# Side-chain edits in a minibinder against a Phyllobacteriaceae restriction endonuclease

The site considered here, on a restriction endonuclease from Phyllobacteriaceae, poses a problem of mixed chemistry. Arginines and lysines lie among aromatic and aliphatic side chains, so a binder must accommodate positive charge and nonpolar surface together. All structures and binding effects described below are computed, not measured.

Target sequence: MCIQTLRRAAALKQNFCCWYCDFQMWERNCEEFARKHNISVGEAKRFQCTAEHLIARRDGGTDIASNIVAACLFCNRTRHRMPSALTHKRYRHRVSRAIRKKKWHPSSIHAALGGVCR

Starting minibinder: MSEEAAELIRELARLLASPRDQPEERDALLNRLRELMGEDETDEIFVEMMSLGYSDEAAIEEYVEKVRRRRRRRRR

Predicted starting complex, target first:
Amino acid sequence: MCIQTLRRAAALKQNFCCWYCDFQMWERNCEEFARKHNISVGEAKRFQCTAEHLIARRDGGTDIASNIVAACLFCNRTRHRMPSALTHKRYRHRVSRAIRKKKWHPSSIHAALGGVCR
Amino acid sequence: MSEEAAELIRELARLLASPRDQPEERDALLNRLRELMGEDETDEIFVEMMSLGYSDEAAIEEYVEKVRRRRRRRRR
Repeated sequence: MCIQTLRRAAALKQNFCCWYCDFQMWERNCEEFARKHNISVGEAKRFQCTAEHLIARRDGGTDIASNIVAACLFCNRTRHRMPSALTHKRYRHRVSRAIRKKKWHPSSIHAALGGVCR
Repeated sequence: MSEEAAELIRELARLLASPRDQPEERDALLNRLRELMGEDETDEIFVEMMSLGYSDEAAIEEYVEKVRRRRRRRRR
């Protein structure tokens, strides 16, 4: 099964909410998402729905349904560029803490999309 | 904040603004910054840098000063 099929299945199960930050994601129309949330297209690009490997490929993770969740572009990029690879559970907790403090995304994003998926 | 930490932040900002991926250099800068400032503040700085595009040295210096002001407030 291709990675994009796995991503979409995960996103549907998650109601298109990011696995880590719980903000809404878009799949096909960044401009529509930007208009809906009254943010710039540049800001909206961070919420592109991506396939997230819970166990990274460099750690032996494979493209199977149990290893793939849907995460926004920002959360996916940030996790895999950090020097210490946190487990997905530890990373999720860290992101949750930052979200509660409104320090994960820029202040304008927290204000505009303040209704995270519940 | 030490001058070493400030220079590491500048170097990291310049590296992240570059279109070329340099993961070994990035990891080295982040590890050293973590030694100086701790894991939580280093993660905060990294996330802010990932969120911002830096166009020039003036923007980088403005960010460095933002970090300095935030650290002064937190020492209370």

The 76-residue binder meets the target mainly through helices 2 and 3. Each mutant is made from the template, the best design so far, and compared with it.

## Asp43Lys

Asp43Lys is predicted to destabilize the complex. In the template, Asp43 on binder helix 3 lies against target Met82 and forms a salt bridge with target Arg94. The mutant cannot be placed reliably on the target, plausibly because lysine turns that attraction into repulsion.

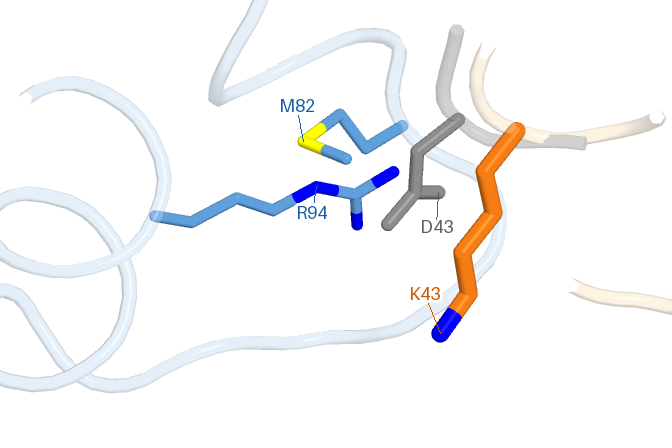
Asp43Lys near target Met82 and Arg94, with the old side chain gray, the new one orange and target residues blue, as in all close-ups. In every panel, a dashed line is a polar contact in that particular model; only those that persist from model to model count as bonds in the text.

## Glu44Asn and Met50Gly

With Glu44Asn and Met50Gly, predicted binding is impaired. Both positions are on helix 3, where Glu44 pairs with target Lys103 and Met50 covers target Phe74, Arg77 and Arg81. The mutant's placement is uncertain. Lost charge, lost packing and glycine's tendency to loosen helices could each contribute.

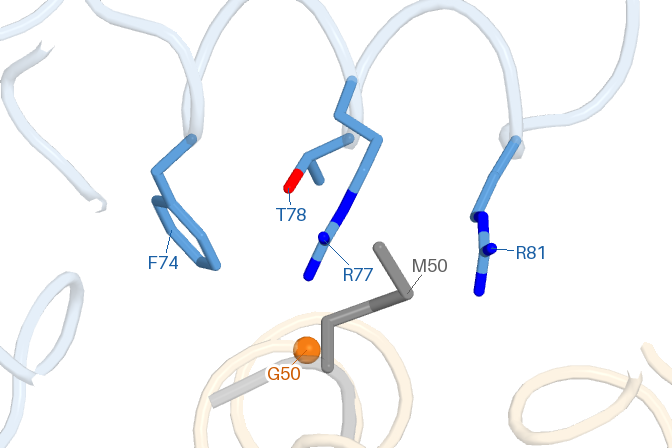
Met50Gly with target Phe74, Arg77, Thr78 and Arg81.

## Asp43Phe

With Asp43Phe, computed binding goes up sharply. The ring keeps the contact with target Met82, rests against Arg94 and reaches Trp104. Although the aspartate's salt bridge is gone, binder Asp40 now pairs with Arg94. The inference is that position 43 faces a largely nonpolar hollow, and that a neighbor can satisfy the charge at its rim. This mutant becomes the template.

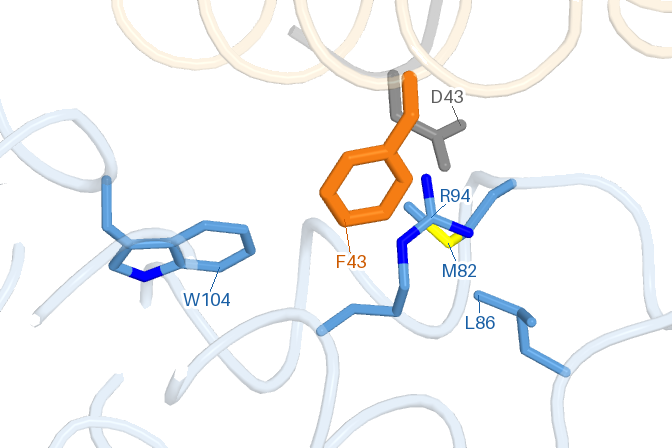
Asp43Phe with target Met82, Leu86, Arg94 and Trp104.

## Phe46Asp and Ser51Phe

For Phe46Asp with Ser51Phe, the model expects binding to fall steeply. On the template's helix 3, Phe46 lies across target Thr78, Arg81 and Met82, while Ser51 hydrogen-bonds to target Arg46 and touches Phe74. No dependable complex emerges. One edit puts charge in place of a packed ring and the other puts bulk in place of a hydroxyl, so either could be responsible.

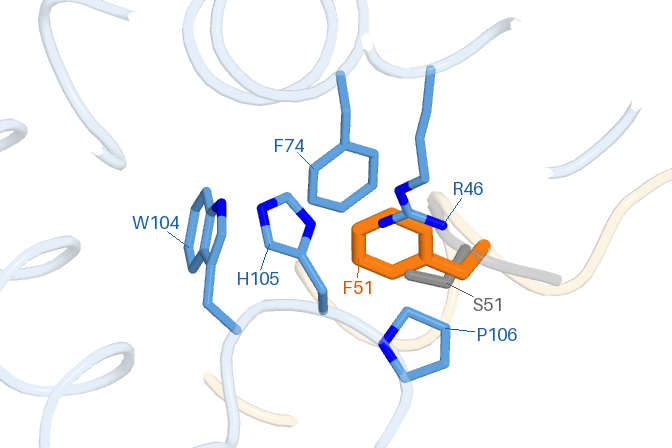
Ser51Phe, laid onto the template's pose, with target Arg46, Phe74, Trp104, His105 and Pro106.

## Leu16Asp

The binder with Leu16Asp is predicted to underperform the template by a wide margin, and its position on the target is unresolved. Leu16, on helix 1, only grazes target Arg81, which hardly explains the result. The leucine may instead support the binder's own helical bundle, where a carboxylate would be costly.

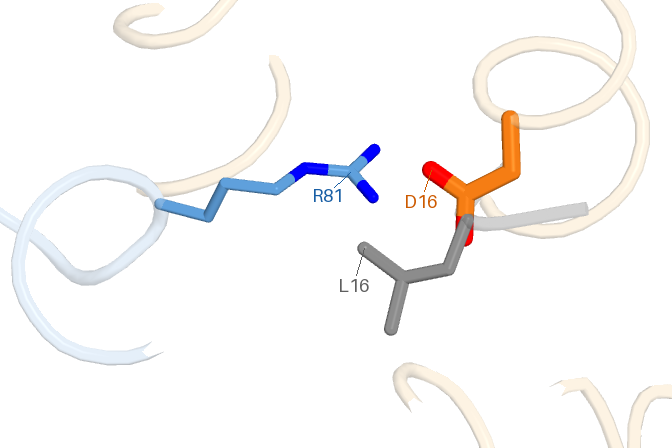
Leu16Asp, laid onto the template's pose, with target Arg81.

## Asp40Glu

Asp40Glu leaves the modelled stability of the complex about the same. Asp40 on helix 3 pairs with target Arg94, whereas the longer glutamate pairs with target Arg97. One salt bridge apparently substitutes for the other, and the template keeps Asp40.

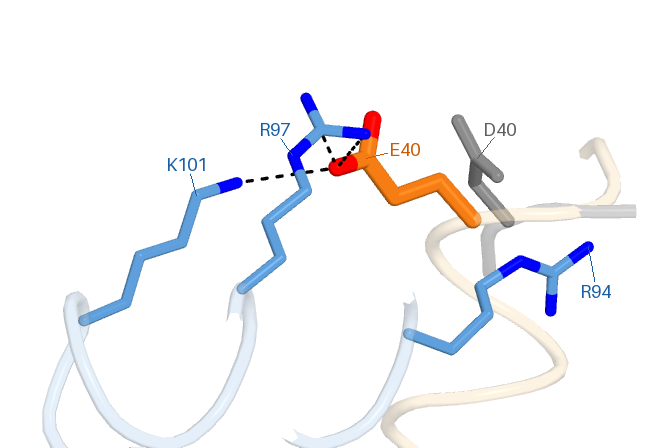
Asp40Glu with target Arg94, Arg97 and Lys101.

## Phe43Leu

Under Phe43Leu, predicted binding is severely impaired. Phe43 spans target Met82, Arg94 and Trp104, but the leucine mutant yields no trustworthy arrangement. Hydrophobicity alone seems insufficient here, and the reach and flat face of the ring probably matter.

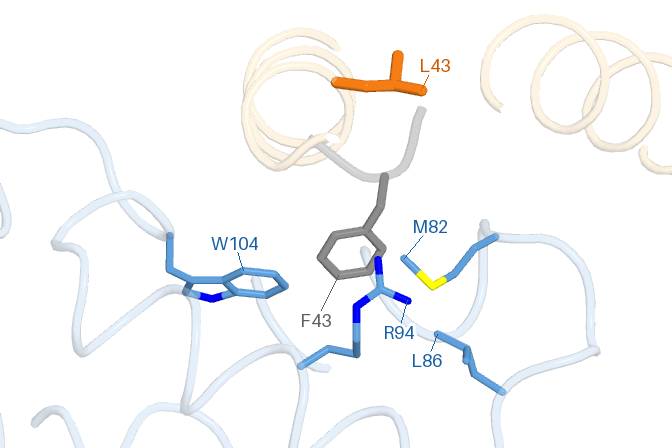
Phe43Leu, laid onto the template's pose, with target Met82, Leu86, Arg94 and Trp104.

## Leu15Ile and Glu39Asp

When Leu15Ile and Glu39Asp are combined, computed binding goes down markedly. Leu15 on helix 1 has only marginal contact with target Arg81, while Glu39 on helix 3 forms salt bridges with target Arg90 and Arg94. The mutant has no well-defined placement. A shorter acid may miss the arginines, or isoleucine's branching may disturb the fold, but the pair does not separate these effects.

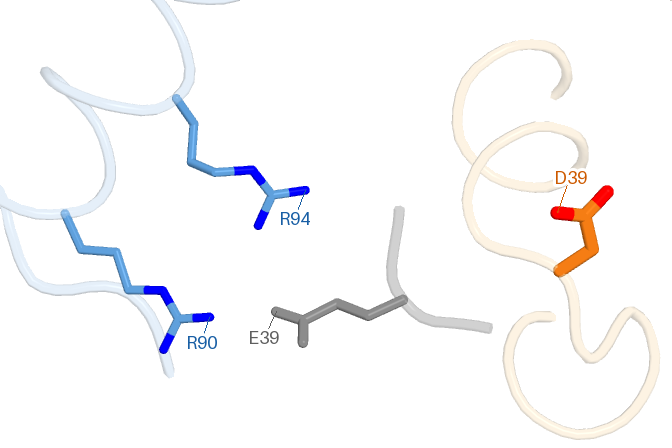
Glu39Asp, laid onto the template's pose, with target Arg90 and Arg94.

## Phe46His and Val47Ala

For Phe46His with Val47Ala, binding is expected to fall a long way. These helix 3 neighbors cover adjoining surface, Phe46 at target Thr78, Arg81 and Met82, and Val47 at target Phe74 and Trp104. The mutant complex is too uncertain to interpret. Histidine is more polar and alanine smaller, so together they probably thin the nonpolar center of the interface.

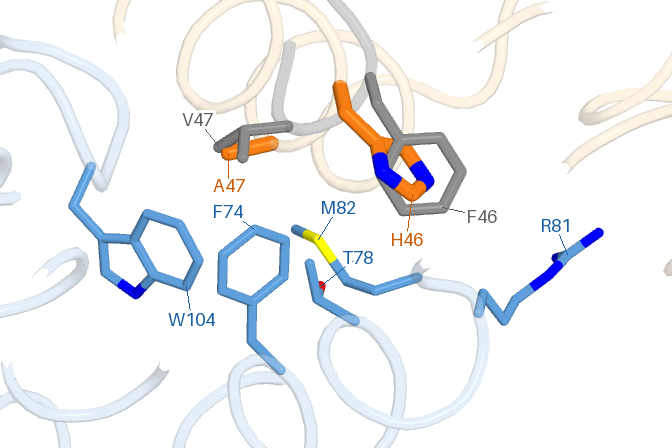
Phe46His and Val47Ala with target Phe74, Thr78, Arg81, Met82 and Trp104.

## Phe43Ala and Glu44Asp

The binder with Phe43Ala and Glu44Asp falls far short of the template in predicted binding and finds no reliable orientation. Alanine removes the ring between target Met82, Arg94 and Trp104, and aspartate shortens the acid that reaches target Lys103. The leucine result makes position 43 the likelier cause, although Glu44Asp is not tested alone.

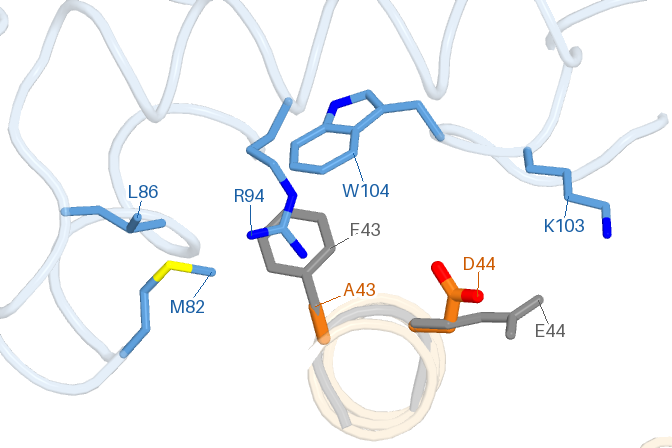
Phe43Ala and Glu44Asp, laid onto the template's pose, with target Met82, Leu86, Arg94, Lys103 and Trp104.

## Asp27Gln and Met50Glu

Together, Asp27Gln and Met50Glu are predicted to destabilize the complex. On helix 2, glutamine touches target Pro83 just as aspartate does. At position 50, glutamate gains salt bridges with target Arg77 and Arg81 and stays against Phe74 and Arg81, but lacks methionine's packing with Arg77 and Thr78. The new ion pairs may not repay the cost of burying a charge, though Gln27 could also contribute.

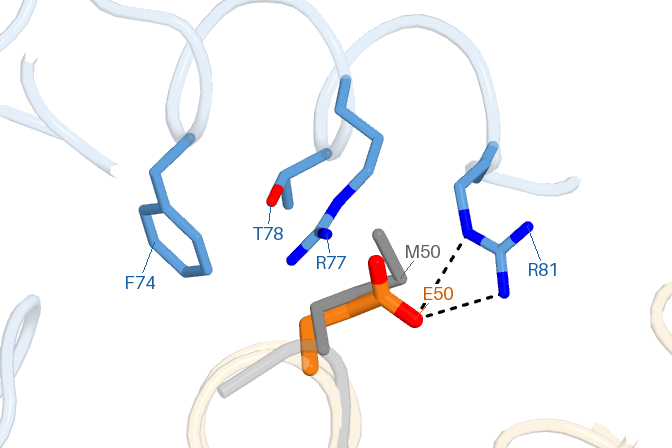
Met50Glu with target Phe74, Arg77, Thr78 and Arg81.

## Leu30Phe

Under Leu30Phe, modelled binding is improved. Leu30 on helix 2 meets only Pro83 of the target, whereas phenylalanine also reaches Met82. The broader side chain probably covers this nonpolar loop more fully. The edit joins Asp43Phe in the template.

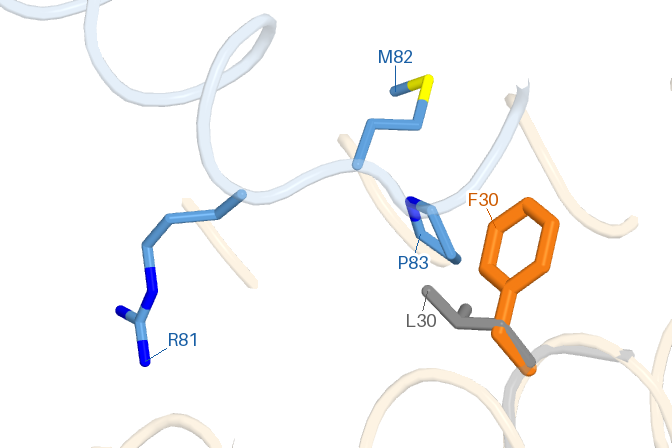
Leu30Phe with target Arg81, Met82 and Pro83.

## Glu44Leu

With Glu44Leu, computed binding more or less stays put. Glu44 only brushes target Lys103 in this template, and leucine settles against that lysine. Elsewhere, binder Glu39 gains a salt bridge with target Arg94 and binder Phe46 reaches target Pro83, while binder Phe30 loses target Met82. These shifts may offset one another, and the charge at position 44 appears dispensable. Glu44 is retained.

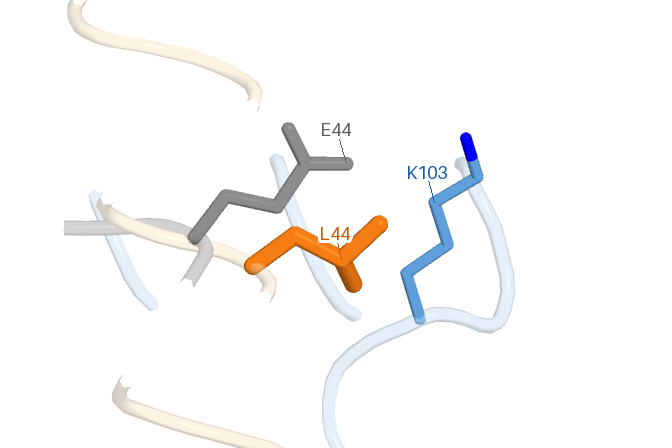
Glu44Leu with target Lys103.

## Asp27Tyr and Ser51Asn

For Asp27Tyr with Ser51Asn, the model expects binding to rise. Where Asp27 touches only target Pro83, tyrosine lies along Arg81, Met82 and Pro83 and hydrogen-bonds to Arg58 and the backbone of His80. Asn51 keeps serine's hydrogen bond to target Arg46, adds one to the Trp104 backbone and contacts Phe74 and Pro106. Binder Val47 loses touch with target Phe74.

Both new side chains combine packing with hydrogen bonding, which plausibly suits this mixed surface, but their separate contributions are unknown. Both enter the template.

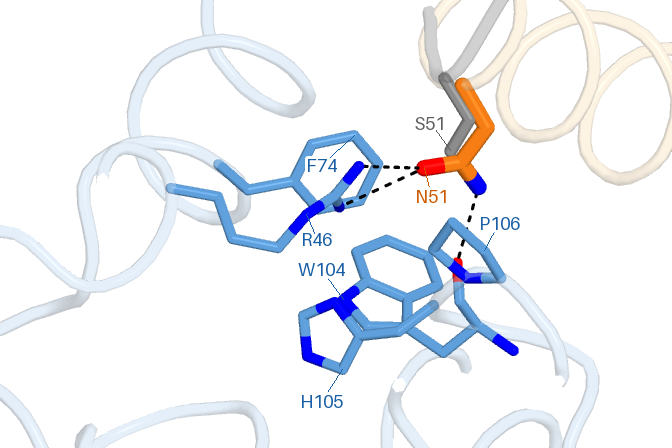
Ser51Asn with target Arg46, Phe74, Trp104, His105 and Pro106.

## Phe30Ile

The binder with Phe30Ile is predicted to bind less well than the template. Isoleucine contacts target Met82 and Pro83 just as phenylalanine does, so the contacts do not explain the difference. With leucine also predicted to be weaker, a flat ring may simply fit this loop better than a branched chain.

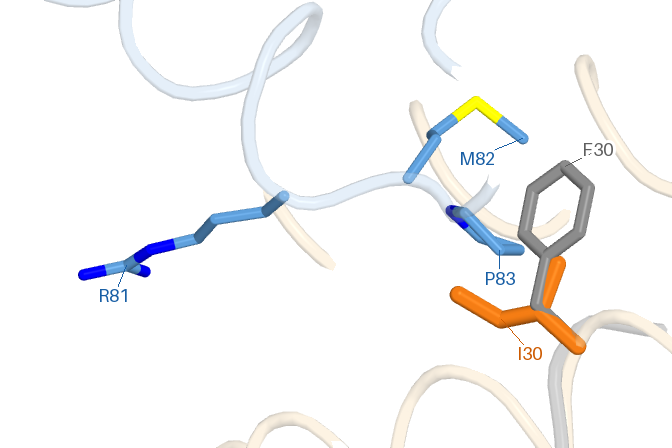
Phe30Ile with target Arg81, Met82 and Pro83.

## Phe43Asp

Phe43Asp greatly destabilizes the predicted complex. In this template, Phe43 contacts target Met82, Leu86, Tyr91, Arg94 and Trp104. Aspartate restores the original salt bridge to Arg94 and keeps Met82, but leaves the rest uncovered. Binder Phe46 gains target Pro83, while binder Tyr27 loses its bond to target Arg58, and both Tyr27 and Phe30 lose target Met82. The ring at position 43 may therefore also help seat helix 2. The template keeps Phe43.

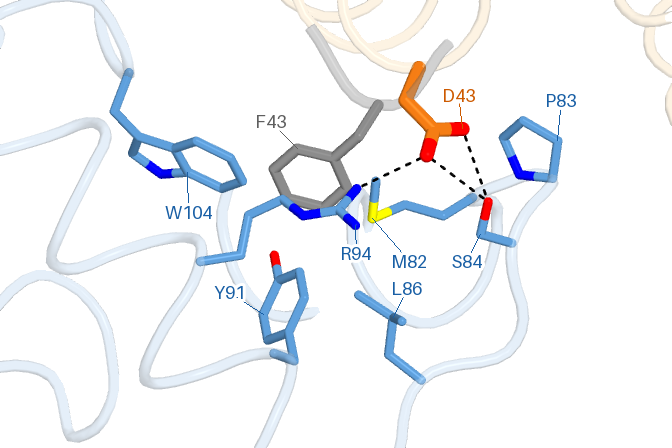
Phe43Asp with target Met82, Pro83, Ser84, Leu86, Tyr91, Arg94 and Trp104.

## The final design

The best design overall carries Asp27Tyr, Leu30Phe, Asp43Phe and Ser51Asn. It is predicted to bind far better than the starting design, through a confidently modelled interface.

Final sequence: MSEEAAELIRELARLLASPRDQPEERYALFNRLRELMGEDETFEIFVEMMNLGYSDEAAIEEYVEKVRRRRRRRRR

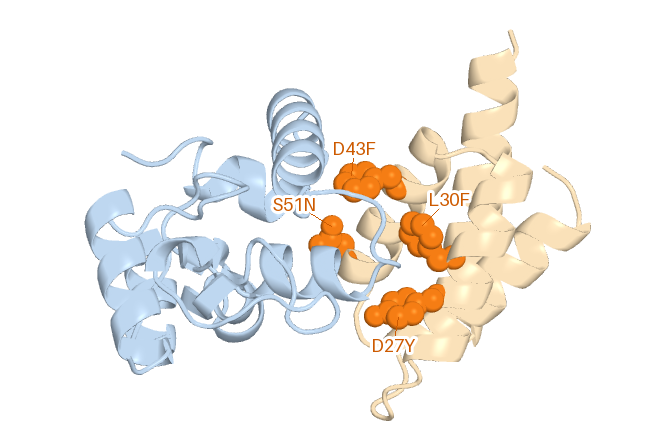
The final complex, with the target pale blue, the binder pale orange and side chains that differ from the start as orange spheres.

## What this target wants from a binder

Despite the site's positive charge, the predictions favor an aromatic, nonpolar center. The clearest preference is for phenylalanine at binder position 43, among target Met82, Leu86, Tyr91, Arg94 and Trp104. Phenylalanine is also favored at position 30, over the target's Met82–Pro83 loop. Binder Phe46, Val47 and Met50 extend the packed surface, and the predictions favor keeping them, although each is changed only in a paired edit.

Around this center, the predictions favor side chains that both pack and hydrogen-bond, as binder Tyr27 and Asn51 do when introduced together. Acids fit at the rim, where position 40 accepts aspartate or glutamate and position 44 tolerates leucine as well as glutamate.

The predictions disfavor charged or aliphatic replacements at position 43, branched chains at position 30 and aspartate at position 16. Paired edits also caution against shrinking or charging positions 46, 47 and 50, placing a bulky ring at 51, or assuming that conservative swaps at 15 and 39 are harmless. On this surface, a salt bridge gained at the expense of central packing is predicted to be a poor exchange.